Interviewer: A phenylalanine sits on a helix lining this site on PAI 1, the protease synthase and sporulation negative regulatory protein from Bacillales.

The target sequence is: MIRAGTIDDIASVQEIAHVSWVDTYEGIIPPTVQKQFLDKSYSTPMMEMRLKKTIVLLAFHDAEPVGFANFTRVDEDGDAELIALYLKPEFQRNGYGKQLLSSGLSHLKEGSQLFVYVESKNEKGRKFYERNGFELVEEFEEVFEGYPLQTAKYIYYLKTPVL

The starting minibinder, 64 residues long, is: SKLTNKKRQALLYEAIKKYKTQEEIVKEGRKVLKEEGEDLTIMEVIFYLFLVVESLGLYNVYFS

This is the structural model for those sequences.
């Protein structure tokens, strides 16, 4: 089951982000860098703002929250971004990621394109997006919390051409 | 009148380029947005800065 997040879901989102980051970025991002980012971007005040200003969706296995996705709203140019999509490790490859993505796309119907930025060494994340219709646009170097990373930018066209 | 998302991002990106610390960038960001008619709280400015960093894939020296 997928539903929109509320203030009551902040602790669940924080837990999912924490456990999924450890699994996803082990050997890619140092633990101290992970903590710096998580403390800022998933703090309660930041999550309140993200719930108010963006689209936050949760996935449930029965009554257990097992994943979330966070999308920007469509902007004036028709652009949106998939900010985050994370699942608890034990619930990966059970279709929840595709369900979260599909639900998010339904909130972006007026948009033209959806972008996502993925760490280049995050092979599981890259395969997920490629299998779900995202196309690689570019790769570039950036500094994440003072740490150099390579980032892959993907695009999903929200308006499908008719042949 | 209310700023577009792209114009807000552009104004905040200029603060990112000009200053070295998160505190300085937030202070300048709040000031420039207020000059454009958006009187935002510190937390709102921090949120929009988070979107600039996450949404545009920009290098961000104030995270170091």

How do they meet?

Designer: That phenylalanine, target F37, meets the binder's third helix, while the first helix reaches an acidic patch around target D75. All structures and outcomes here are predictions, with no affinity measurements behind them.

Interviewer: With the start as our baseline, what does E54Q/Y59F do?

Designer: It is predicted to bind better and becomes the baseline. In helix 3, position 54 leaves target F37 and hydrogen-bonds to the backbone of target I83. In helix 4, position 59 goes from grazing target V143 to resting against target F37 and F144. Neither change can be credited alone.

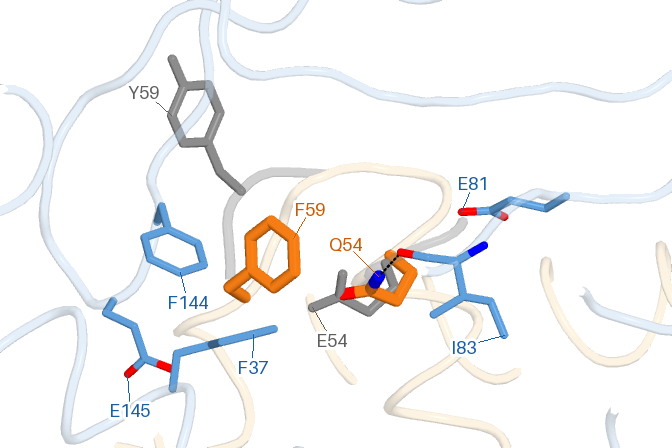
E54Q/Y59F near target F37, I83 and F144, with old side chains gray and overlaid on the new pose, new ones orange and target residues blue. Here and below, any dashes link polar atoms that lie close in one sampled model; a bond that most other predictions lack is treated as absent in the text.

Interviewer: And F50L, in helix 3?

Designer: This change is computed to be favorable and is kept. The phenylalanine contacts target S41, M46, R50 and I83, whereas leucine, in a shifted pose, meets target F37, K40 and S41. The smaller side chain may let the helix settle more comfortably.

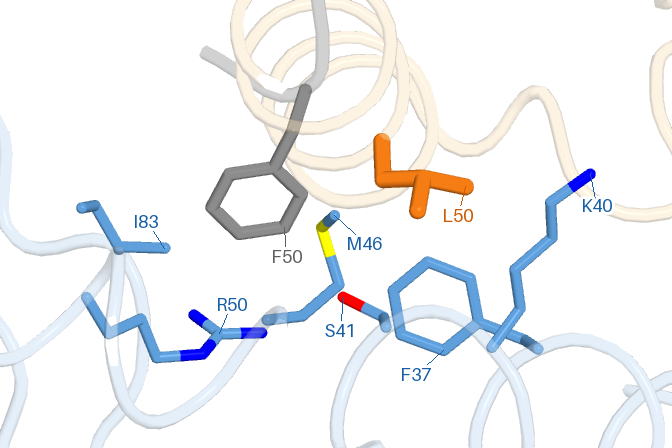
F50L among target F37, K40, S41, M46, R50 and I83.

Interviewer: What about E44Y/L50V/F63K?

Designer: That variant is predicted to bind far worse. It removes binder E44's salt bridge to target K53, shortens L50, and takes F63's ring away from target Q36, F37 and K40. It cannot be placed reliably, so its new contacts are unknown.

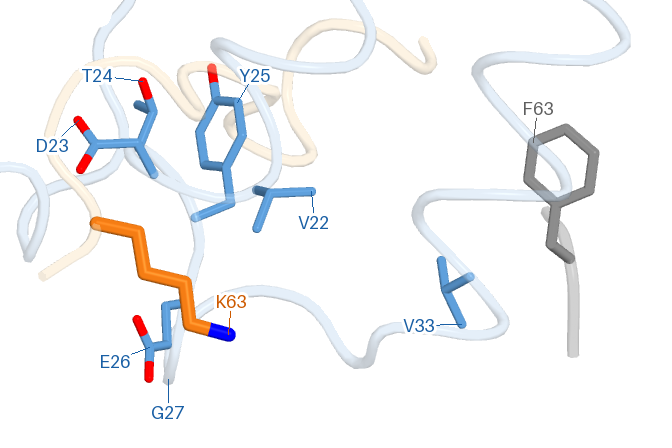
F63K overlaid on the earlier pose, with target Y25, E26 and V33.

Interviewer: How does E44V/L51G fare?

Designer: It is computed to be strongly unfavorable, with no dependable placement. The same salt bridge is removed, along with the leucine touching target I83. Glycine might also destabilize helix 3.

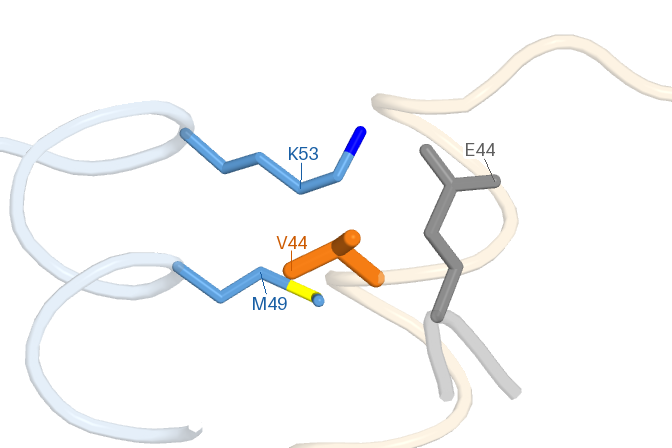
E44V overlaid on the earlier pose, with target M49 and K53.

Interviewer: What happens with L50Y?

Designer: The design is predicted to bind far worse. The pose shifts, and tyrosine loses target K40 while reaching target R50 and I83, as phenylalanine does. Both rings trail leucine, suggesting that aromatic bulk fits poorly here.

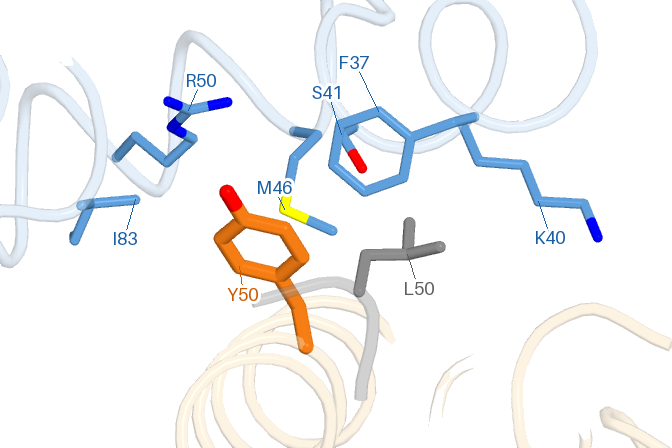
L50Y beside target F37, S41, R50 and I83.

Interviewer: And F47Q, a turn earlier in that helix?

Designer: This is computed to be very unfavorable. Binder F47 lies against target M46, M49, R50, K53 and T54, while the glutamine variant has no trustworthy pose. A polar amide probably cannot replace a ring nestled among methionines and the hydrocarbon stems of basic residues.

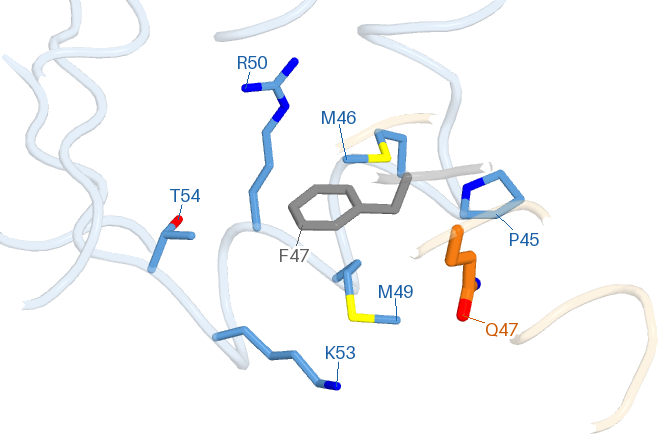
F47Q with target M46, M49, R50 and K53.

Interviewer: What comes of K20I/V53F?

Designer: The pair is predicted to bind much worse. Loop residue 20 gives up its salt bridge to target E145 and keeps no stable contact. Position 53, snug against target F37 as valine, only brushes it as phenylalanine. Either loss could matter.

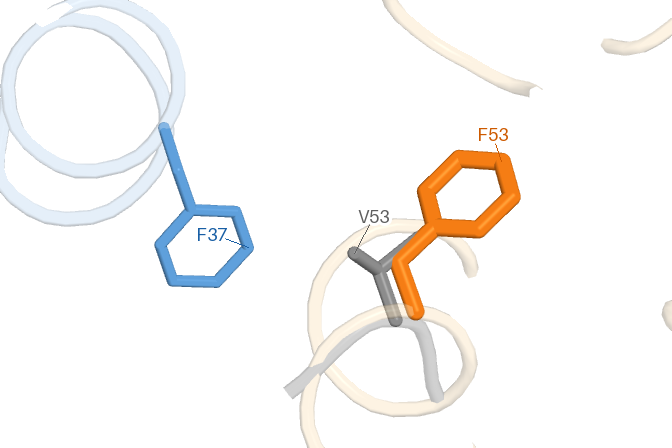
V53F next to target F37.

Interviewer: How about L58Y, in helix 4?

Designer: It is computed to be unfavorable. Leucine touches target L149; tyrosine instead meets target F144 and hydrogen-bonds to target E142. Meanwhile, binder K17 loses target F144 and binder I46 loses target M46, which may outweigh the new bond.

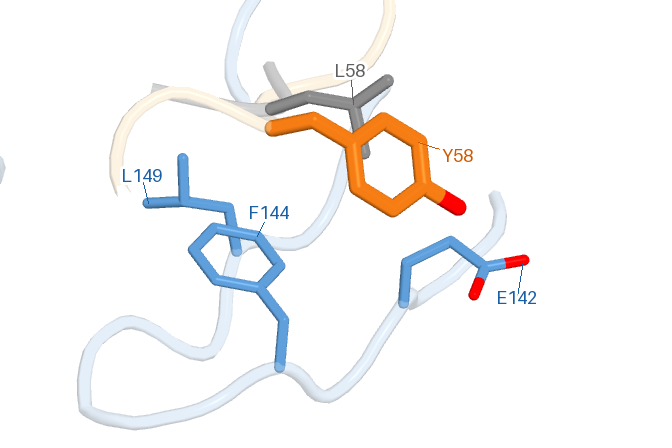
L58Y with target E142, F144 and L149.

Interviewer: Where does T4H/F63W land?

Designer: It is predicted to bind worse than the baseline. In the opening loop, histidine gains a hydrogen bond to target D77 but loses threonine's contact with target D75. Tryptophan merely skims target K40, giving up phenylalanine's seat on target Q36 and F37.

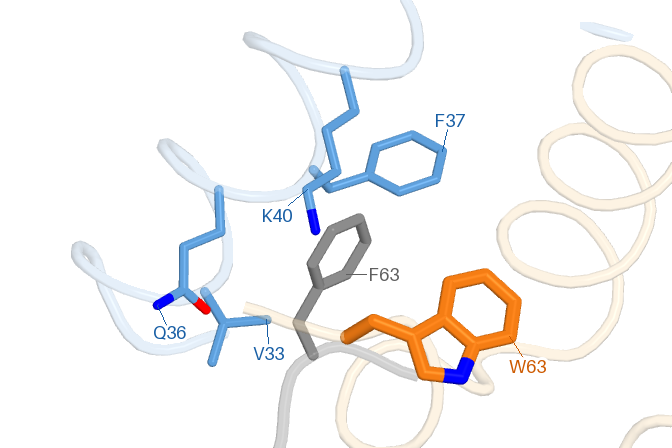
F63W near target Q36, F37 and K40.

Interviewer: And I16G, in helix 1?

Designer: That change is computed to be unfavorable. Isoleucine hardly reaches target F144 and glycine makes no lasting contact, so direct contacts explain little. Glycine may loosen the helix: the pose shifts, and binder Q54 loses a hydrogen bond to target Y86.

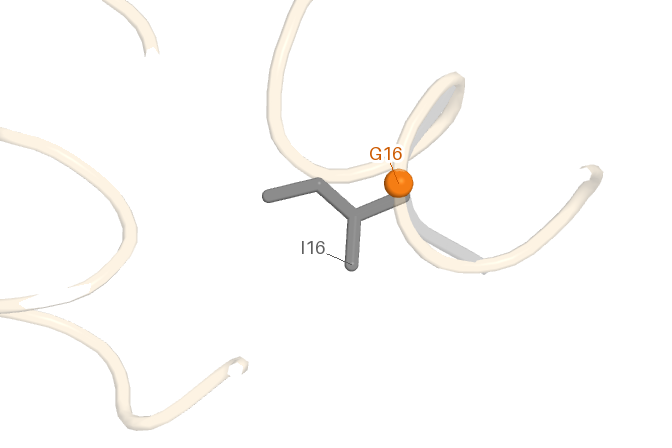
I16G, with no target residue close enough to draw.

Interviewer: What does Q54E/F59Y/N60L give?

Designer: A variant predicted to bind better, which becomes the baseline. Positions 54 and 59 regain their starting residues, now alongside L50. Binder E54 trades glutamine's hydrogen bond to target Y86 for one to target Y42 and a salt bridge to target R50. Either ring at 59 contacts target W21, I29 and F37. Leucine at 60 keeps asparagine's contact with target Y147 and adds the nonpolar target residues P30 and V33. Both charge pairing and extra burial plausibly help.

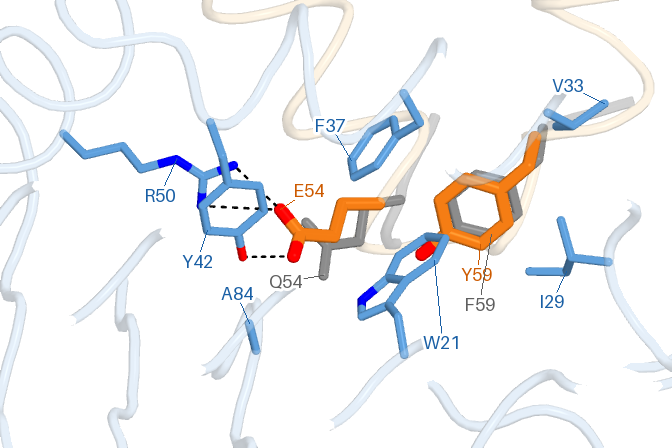
Q54E/F59Y among target W21, I29, F37, Y42 and R50.

Interviewer: From there, what about T4N/F63S?

Designer: It is predicted to bind worse. Asparagine stays by target D75 and adds a hydrogen bond to target D77, but serine only grazes target V33, Q36 and F37, offering little of the ring's packing. Binder M43 and I46 also lose contact with target M46.

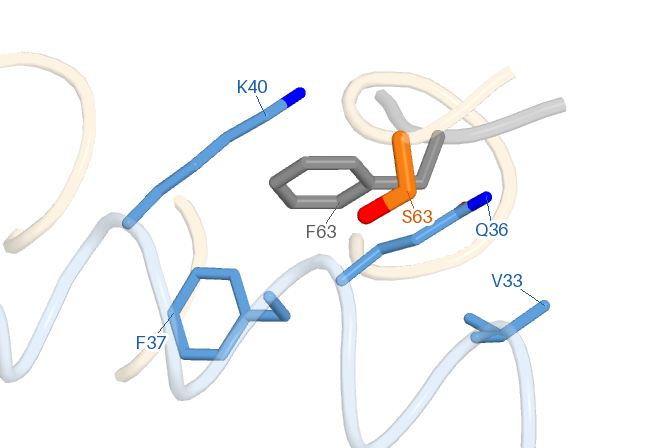
F63S near target V33, Q36, F37 and K40.

Interviewer: And S55T, in helix 3?

Designer: It is computed to be roughly neutral, so serine stays. A hydrogen bond to target E81 gives way to packing against target Y117, perhaps an even exchange.

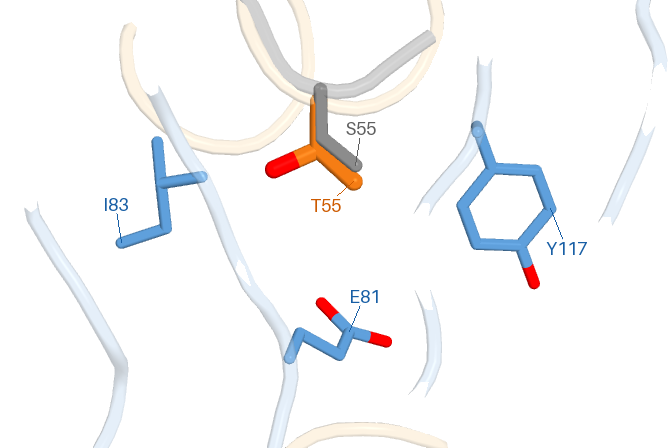
S55T with target E81, I83 and Y117.

Interviewer: How does T4R/E44W/G57Y compare?

Designer: It is computed to be highly unfavorable, and its position on the target is uncertain. Larger residues replace the threonine beside target D75 and D77, the glutamate paired with target K53, and a loop glycine near target L149. Their effects cannot be separated.

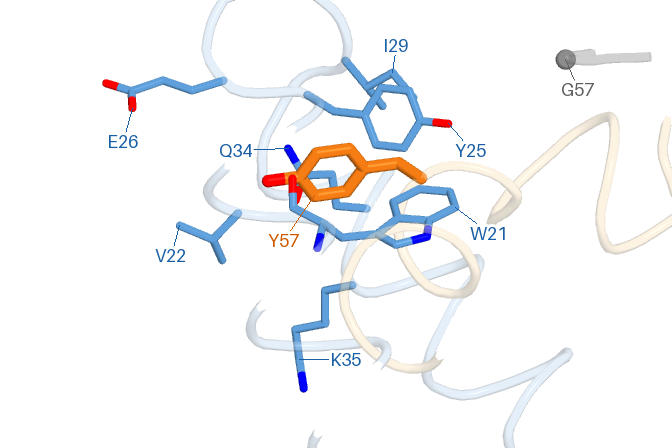
G57Y overlaid on the earlier pose, with target W21, Y25 and I29.

Interviewer: What of N5H, in helix 1?

Designer: It is predicted to bind about as well and is not adopted. Asparagine hydrogen-bonds to target T72 and the backbone of target R73. Histidine still touches target T72 but bonds to target E81, which may compensate.

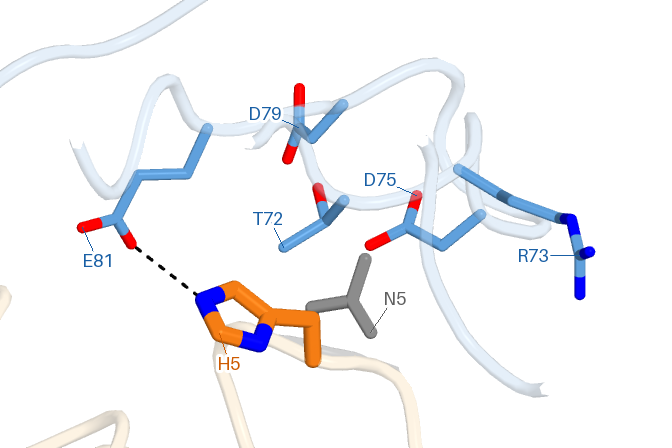
N5H among target T72, R73, D75 and E81.

Interviewer: And F47Y/V53I/F63P?

Designer: Together they are computed to be unfavorable. Positions 47 and 53 keep their target partners, while proline retains only a glancing contact with target K40. Losing the ring or disturbing helix 4 could be responsible, though no change is isolated.

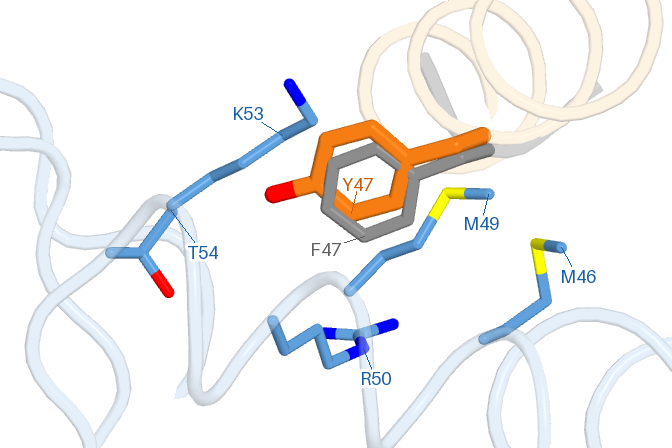
F47Y beside target M46, M49, R50 and K53.

Interviewer: Which design comes out best overall?

Designer: The baseline reached with Q54E/F59Y/N60L. It differs from the start only by F50L/N60L, yet is predicted to bind far better.

Its sequence is: SKLTNKKRQALLYEAIKKYKTQEEIVKEGRKVLKEEGEDLTIMEVIFYLLLVVESLGLYLVYFS

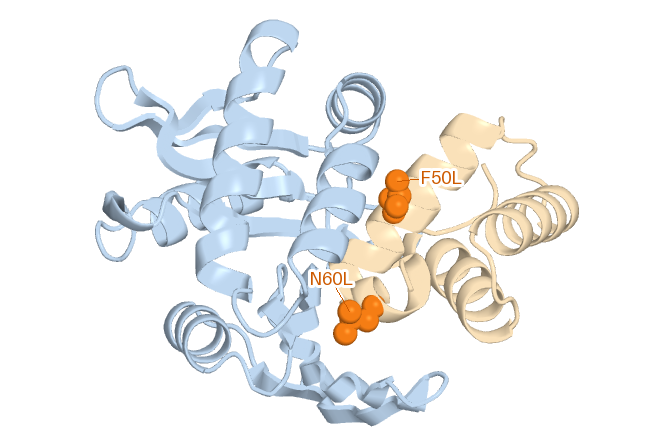
The final complex, with the target pale blue, the binder pale orange and the F50L/N60L side chains as orange spheres.

Interviewer: So what does this target want from a binder?

Designer: The predictions favor hydrophobic packing supported by charge pairs. On helix 3, that means an aromatic ring at 47 against target M46 and M49, and leucine at 50 beside target F37. The best design also pairs glutamates at 44 and 54 with target K53 and R50, and covers the patch around target V33 and F37 with binder Y59, L60 and F63, although evidence for those five comes from combined changes. Positions 5 and 55 tolerate the polar alternatives tried.

The predictions argue against rings at 50, glutamine at 47, tyrosine at 58 and glycine at 16. They also favor keeping binder E44 and F63, since every combination replacing either is predicted to bind worse.